The starting design is a 113-residue nanobody that lays all three CDR loops against the UPF0102 protein HKN65_07290 from Gammaproteobacteria. Structures and binding effects alike are computed, and none has been tested by experiment.

Target sequence: MARRSTGAVGRRAERLACRYLEARGLRPVAQNFRRRGGEIDLLMLEDACLVVVEVRYRKSSAFIDPELTVDRHKQRRLVRTAALFLARHRHFAGHAMRFDVVSIEGHDKPRVRWIRDAFRPDDSKL

Starting nanobody: QVQLQESGGGLVQPGGSLRLSCAASGTEYRSYYMGWYRQAPGKERELVASIVSSSRTKYAESVEGRFTISRDNVKNTLYLQMNSLKPEDTAMYYCRDEVRESWGQGTQVTVSS

The predicted pose of the binder on its target:
């Protein structure tokens, strides 16, 4: 079962994901952004694109298709939460929106996978 | 949950300088989108400067060139360097976590001879 990062282990995974993405040119906006009805693990910037990042942590897993899907209900919550953020923050006016997944597997020698543009909001009609 | 504490205010002469600090506590999570606001008596609170990701900054026209906003990510502390202070800069200064919409309690800056 793929779960969003929670607790002390989850917060460590989110910090690792943030540093990983920073090293690749993204700039952080917030860790663990919450609003009513939704939360975002990481909010990042890549140029004029606001990047919503879902962080997944696993201590170990059977290696099956690396597709790190976000279920439809979670997708809707992420899209709504990000849209509310944009509506309130004119600093980001005109920014595009993208939804990525970062998977972290293991603890001492973590394996990081970054799936850019993991889903699009067009299927859910908000 | 997040607590913001401003410091560094005081009484200073026109032309002087002050450096305000805003320390964040009460949460393990970070926000990189922060701002400084000020409020003079009888006036609305106004944005002075904002910063995103320690590098994207905006300034009110009245302070541009004199004030510098910055952030120390290790200390999780927001700063406002205020140079060439004028009597018109007299106000209570507040820091804000823009993501969480949380305010500090403020620090008074008074510019007077």
């Amino acid at each position: 079962m793929a779960r969003r990062s929670t607790g002390a282990v989850g917060r460590r995974a989110e910090r690792l994901a943030c540093r990983y993405l920073e090293a690749r040119g993204l700039r952080p906006v917030a860790q663990n952004f919450r609003r009513r009805g939704g939360e975002i693990d990481l909010l990042m910037l890549e140029d004029a694109c606001l990047v919503v990042v879902e962080v997944r942590y696993r201590k170990s897993s059977a290696f099956i298709d690396p597709e790190l899907t976000v279920d439809r209900h979670k997708q809707r919550r992420l899209v709504r939460t990000a849209a509310l953020f944009l509506a309130r923050h004119r600093h980001f006016a005109g920014h595009a929106m993208r939804f990525d997944v970062v998977s972290i597997e293991g603890h001492d020698k973590p394996r990081v996978r970054w799936i850019r543009d993991a889903f699009r909001p067009d299927d859910s009609k908000l | 949950q997040v607590q913001l504490q401003e410091s560094g205010g005081g009484l200073v002469q026109p032309g002087g300088s002050l450096r305000l600090s805003c320390a964040a506590s009460g949460t393990e999570y970070r926000s990189y989108y922060m701002g400084w606001y000020r409020q003079a008596p009888g006036k609305e609170r106004e944005l002075v400067a904002s910063i995103v990701s320690s590098s994207r900054t905006k300034y009110a026209e009245s302070v541009e060139g004199r004030f510098t906003i910055s952030r120390d990510n290790v200390k999780n502390t927001l700063y406002l360097q205020m140079n060439s202070l004028k009597p018109e800069d007299t106000a209570m200064y507040y820091c804000r976590d823009e993501v969480r919409e949380s305010w500090g309690q403020g620090t008074q800056v008074t510019v007077s001879s």

Numbering runs sequentially along each chain and follows no antibody scheme. In CDR1, the binder's R30 and Y32 form backbone hydrogen bonds with the target's strand residues Q31 and V29. The binder's E28 pairs with the target's helical R11, and its Y33 rests on the target's F85, H89 and F92. CDR2 meets the target's R27, L45, H91 and F92, while CDR3 covers the target's A30 and F33 and forms salt bridges to R35 and R88. Each variant is made from the running best, initially this design, and compared with it. All edits are to the binder.

Y29V replaces a CDR1 tyrosine that lies against the target's R11, Q31 and N32. Binding is computed to be much weaker, and the edit is dropped. The variant has no reliable placement on the target. Valine is short and branches next to the backbone, so it may lack the reach or disturb the shape of the loop.

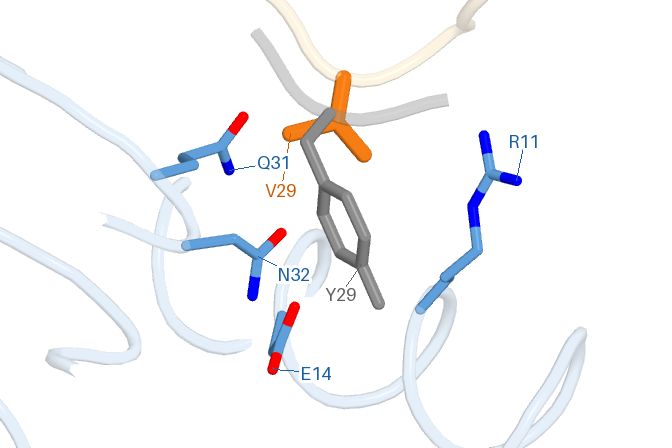
Y29V near the target's R11, Q31 and N32, with the old side chain in gray, the new one in orange and target residues in blue. Here and below, any dashes link polar atoms that lie close in one sampled model; the text counts only contacts that most of the models share.

Y29V+Y33F combines that edit with removal of the hydroxyl from the CDR1 ring touching the target's F85, H89 and F92. The variant is expected to bind far less avidly than the running best and is set aside. Its pose is again uncertain. Since Y29V alone does as much damage, little can be learned about Y33F.

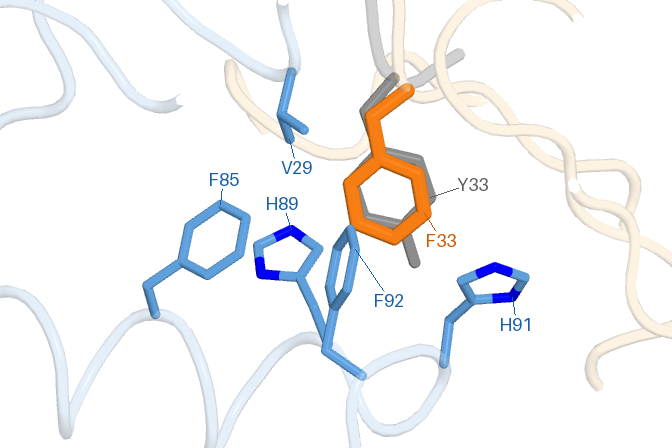
Y33F with the target's F85, H89, H91 and F92.

Y29Q puts a flexible, polar side chain in place of the tyrosine beside the target's R11, Q31 and N32. Modelled in the complex, it seems no different as a binder, and tyrosine stays. The glutamine only grazes the target's Q31 and N32, while the binder's R30 loses a hydrogen bond to Q31 and its Y33 leaves F85. The ring's packing thus appears dispensable here, which points toward valine's shape as the earlier problem.

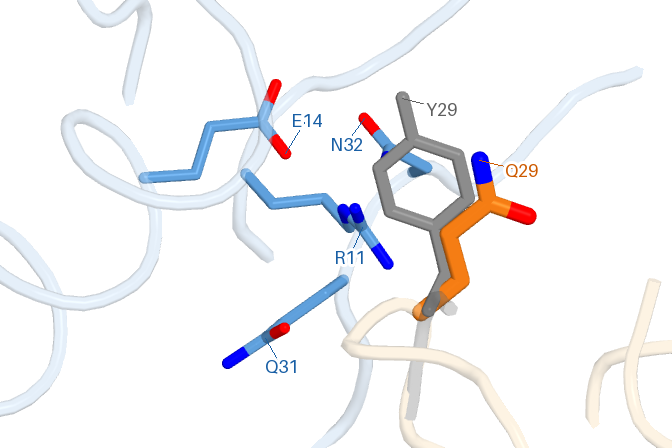
Y29Q with the target's R11, Q31 and N32.

Y29V+V99I pairs the valine edit with enlargement of a CDR3 residue that sits on the target's A30 and F33. A large loss of affinity is predicted, so the starting design stands. No dependable pose emerges, and any effect of the isoleucine is hidden behind that of Y29V.

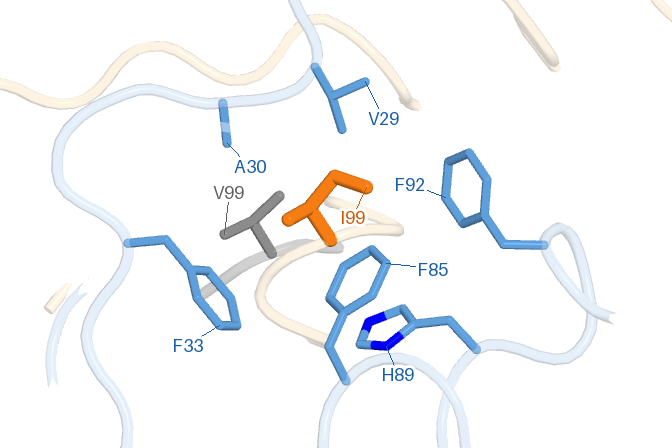
V99I with the target's V29, A30 and F33.

Y32F+V52I alters the CDR1 tyrosine lying on the target's P28 and V29, and the CDR2 valine touching its H91 and F92. Binding is expected to strengthen, and this variant becomes the running best. The binder's F32 keeps the backbone bond to the target's V29 and extends its packing to A30, while I52 touches H91 alone. The loop also resettles: the binder's Y29 leaves R11, Q31 and N32 for the target's F33, and its R30 lies on Q31, near the like charge of the target's R15. Both edits add hydrophobic character, which plausibly suits these largely nonpolar surfaces, but neither can be credited alone.

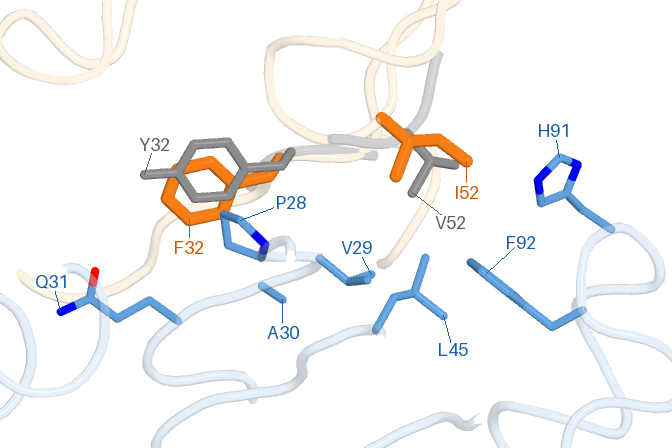
Y32F+V52I with the target's P28, V29, A30, H91 and F92.

Y29V+Y33F is next applied to this design, in which the two tyrosines rest on the target's F33 and F92, respectively. The computed result is much weaker binding, and neither edit is kept. The binder's new phenylalanine touches the target's H91 and F92, but the valine scarcely reaches Q31. Between them, the binder's R30 loses its packing on Q31 and its F32 leaves A30, suggesting a loosened CDR1.

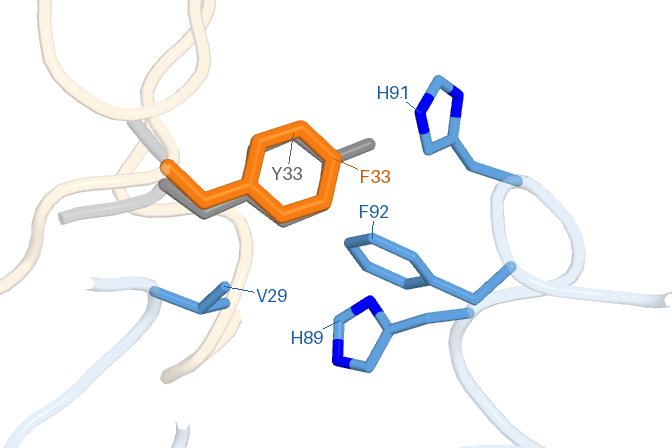
Y33F with the target's V29, H89, H91 and F92.

Y29F removes only the hydroxyl from the tyrosine lying on the target's F33. The variant is predicted to bind less avidly than the running best and is discarded. The ring returns to the target's R11, Q31 and N32, and the binder's E28 gains a salt bridge with R15, but its R30 loses both packing and backbone pairing with Q31. The new contacts may not repay that loss. Tyrosine and glutamine both have polar tips, which this position may prefer.

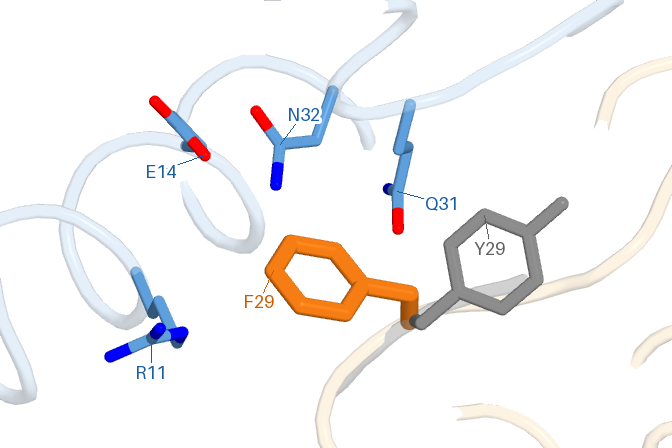
Y29F with the target's R11, Q31 and N32, the old binder laid onto the new pose.

E28L+S31L introduces two leucines into CDR1. The glutamate rests on the target's R11 and bonds through its backbone to N32, while the serine just brushes the target's V29 and A30. In the model this seems a far weaker binder, and it is not pursued. No trustworthy pose is found. Leucine may be a poor neighbor for the arginine or too bulky beside the strand, and the two possibilities cannot be separated.

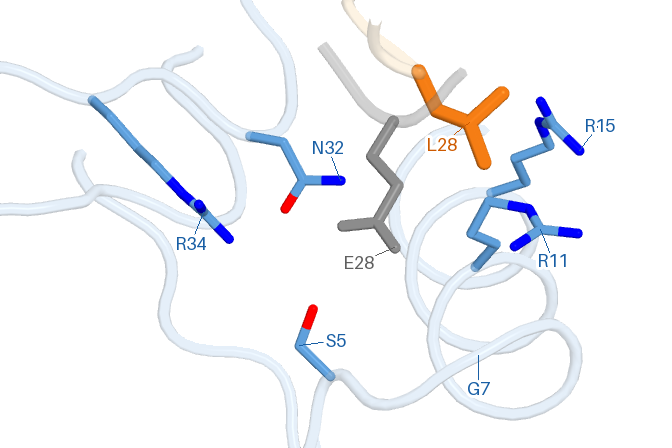
E28L laid onto the earlier design's pose, with the target's R11, R15 and N32.

Y33F alone changes the ring that touches the target's F92. The prediction is a loss of affinity, so tyrosine remains. The phenylalanine still meets F92, the binder's Y29 and R100 gain contacts with the target's N32, and its R30 moves away from R15. These contacts do not explain the decline.

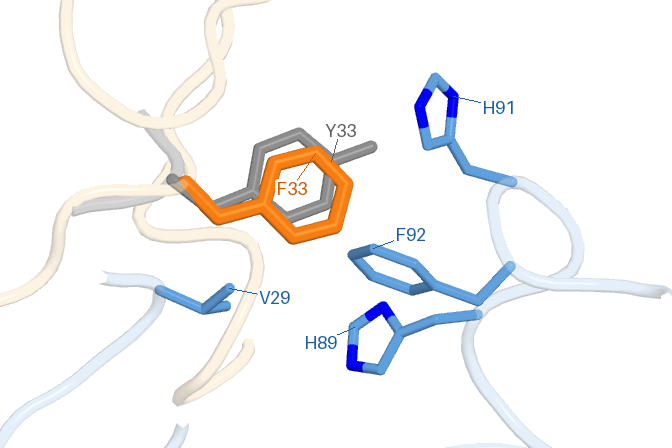
Y33F with the target's H89, H91 and F92.

E28H replaces the glutamate that leans on the target's R11 and makes a backbone bond to N32. Binding is expected to persist essentially unchanged, and the edit is not adopted. Histidine preserves both interactions, so a negative charge seems unnecessary at this position.

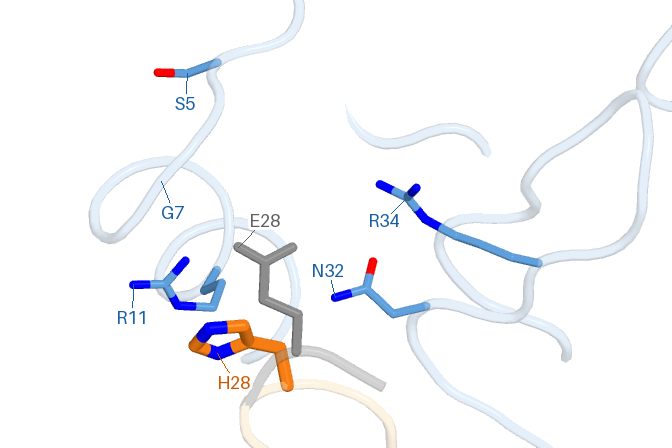
E28H with the target's R11, N32 and R34.

S53G+R56D edits CDR2, where the serine touches the target's P28 and the arginine sits close to the target's similarly charged R27. Tighter binding is computed, and both edits pass into the running best. The binder's D56 now packs against R27 and forms a salt bridge with it, while G53 bonds backbone to backbone with P28. The binder's Y33 gains a backbone bond to the target's V29, its I52 reaches L45, and its V99 reaches V29. Turning repulsion into attraction is a likely contributor, and glycine may let the loop approach more closely, though their shares are unknown.

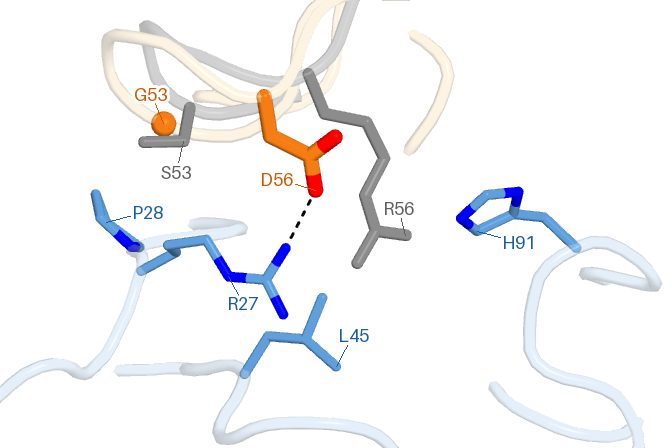
S53G+R56D with the target's R27, P28, L45 and H91.

Y29V is now made in this background, replacing the tyrosine on the target's F33. The variant is predicted to bind far less avidly than the running best and is rejected. It yields no credible pose, so the revised CDR2 apparently cannot compensate for valine here.

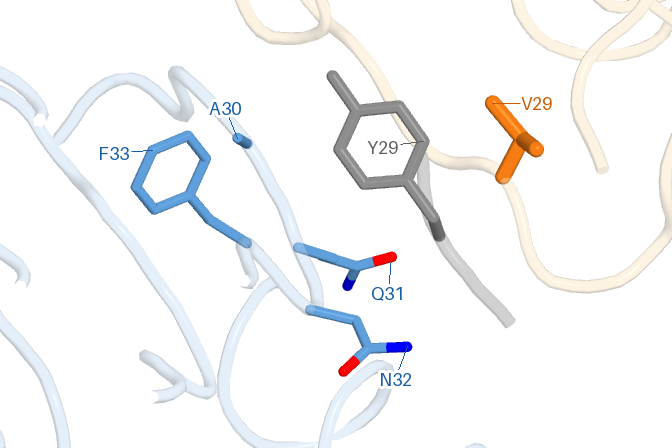
Y29V with the target's Q31, N32 and F33.

F32Y restores the hydroxyl to the ring that covers the target's P28, V29 and A30 and bonds through its backbone to V29. The modelled variant seems to bind about equally well, and phenylalanine is retained. Tyrosine keeps those contacts and adds a hydrogen bond to the target's Q31, while the binder's R30 stops packing there. Either ring appears to serve. This hints that V52I mattered in the earlier pair, although the background has since changed.

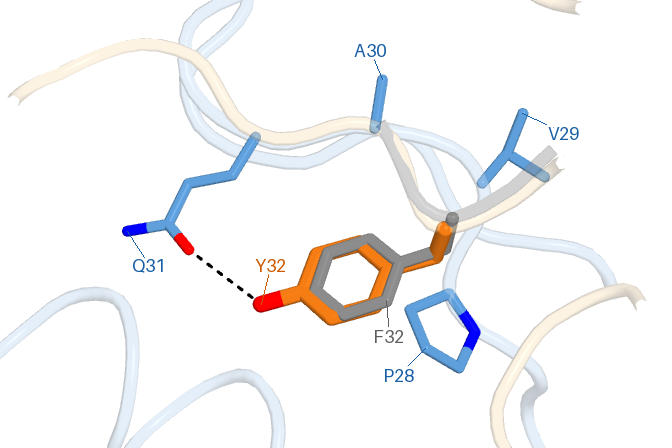
F32Y with the target's P28, V29, A30 and Q31.

Y29P+R30L replaces the tyrosine on the target's F33 and the arginine that packs and pairs with Q31, close to R15. Affinity is predicted to fall sharply, and the running best is unchanged. The complex cannot be modelled with confidence. Leucine removes a like charge, but proline restricts the backbone just beside the strand pairing, and either edit could be responsible.

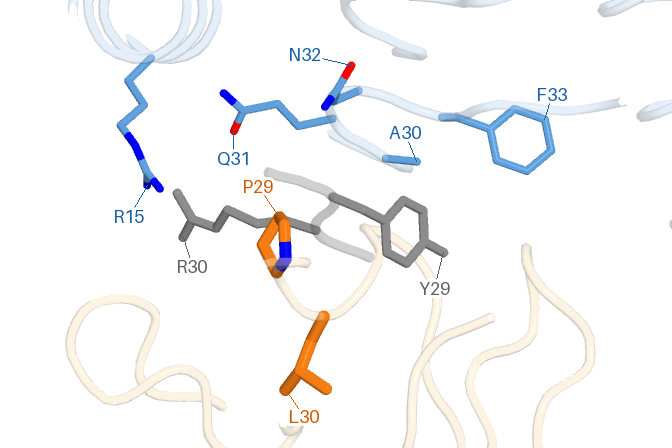
Y29P+R30L laid onto the earlier design's pose, with the target's R15, Q31 and F33.

R30W+I52M changes the same arginine at the target's Q31, together with the isoleucine touching its L45, H91 and F92. Binding is expected to weaken greatly, and both edits are left behind. With no reliable pose, the cause is open: tryptophan may crowd the strand, or flexible methionine may fill the hydrophobic patch less well.

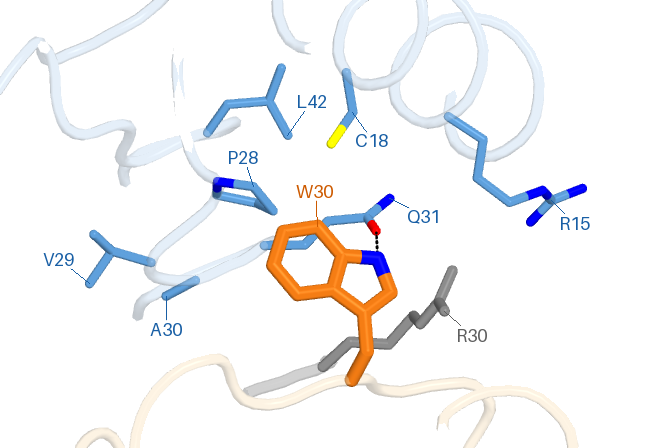
R30W with the target's R15, A30 and Q31.

Y33F is applied to the design with the revised CDR2, where the tyrosine touches the target's H91 and F92 and makes a backbone bond to V29. Binding is computed to be tighter, and the variant becomes the running best. Phenylalanine keeps the packing but loses the backbone bond, so the contacts do not account for the gain. The same edit was unfavorable before S53G+R56D, which suggests that the hydroxyl's value depends on how the neighboring loop sits.

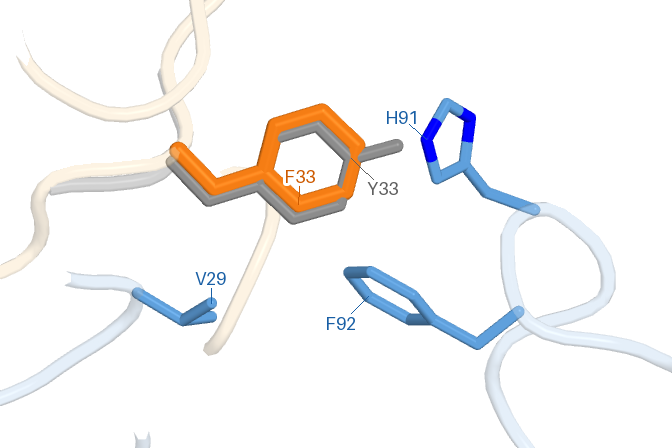
Y33F with the target's V29, H91 and F92.

S31I+D56R enlarges a serine that skims the target's V29 and reverses the charge of the aspartate paired with its R27. The variant is expected to bind far less avidly than the running best and is dropped. No convincing pose is obtained. Arginine would forfeit the salt bridge, but earlier designs docked with it, so crowding by the isoleucine may also contribute.

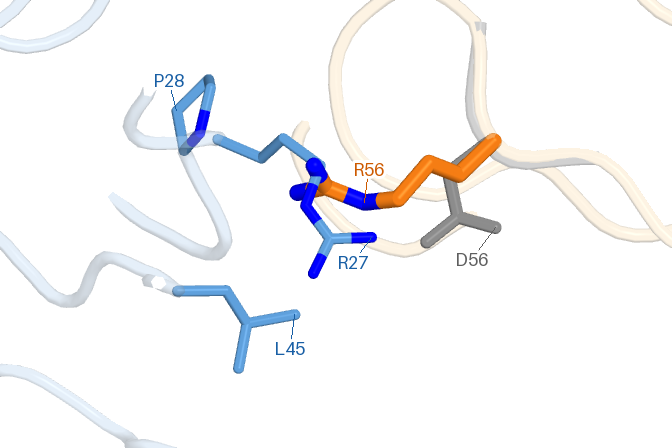
D56R laid onto the earlier design's pose, with the target's R27, P28 and L45.

The best design overall carries Y32F+Y33F+V52I+S53G+R56D. Its interface is modelled with confidence, and it is predicted to bind far better than the starting nanobody.

Final nanobody: QVQLQESGGGLVQPGGSLRLSCAASGTEYRSFFMGWYRQAPGKERELVASIIGSSDTKYAESVEGRFTISRDNVKNTLYLQMNSLKPEDTAMYYCRDEVRESWGQGTQVTVSS

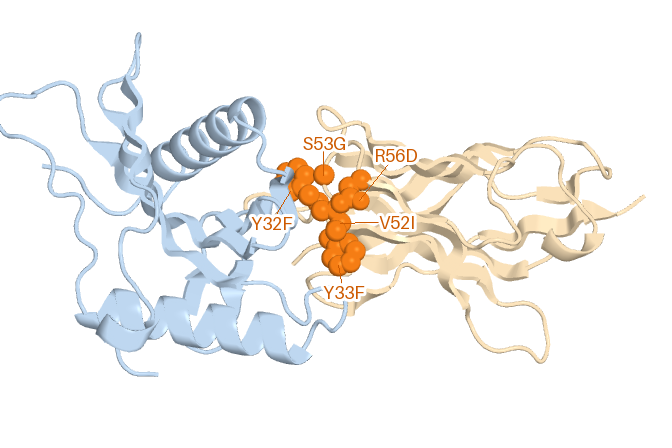
The final complex, with the target in pale blue, the binder in pale orange and the side chains that differ from the start as orange spheres.

For this target, the predictions favor a binder whose CDR1 pairs with the exposed strand, through the backbone of R30 at the target's Q31 and of an aromatic residue 32 at its V29. Phenylalanine and tyrosine both serve at binder position 32, covering the target's P28 to A30. The target's L45, H91 and F92 suit hydrophobic partners: isoleucine at binder position 52 and a ring at 33, with phenylalanine preferred only after the CDR2 edits. The target's R27 is best met by aspartate at binder position 56, accompanied by glycine at 53. In CDR3, the binder's V99 covers the target's V29, A30 and F33 and its E101 pairs with R88, though neither was varied alone.

Binder position 28 accepts glutamate or histidine, and position 29 is best left as tyrosine, with glutamine tolerated in the starting design. The predictions argue most firmly against valine at 29, and also against phenylalanine there. On weaker evidence, drawn only from paired edits, they disfavor proline at 29, bulky hydrophobic residues at 30 or 31, and a positive charge facing the target's R27.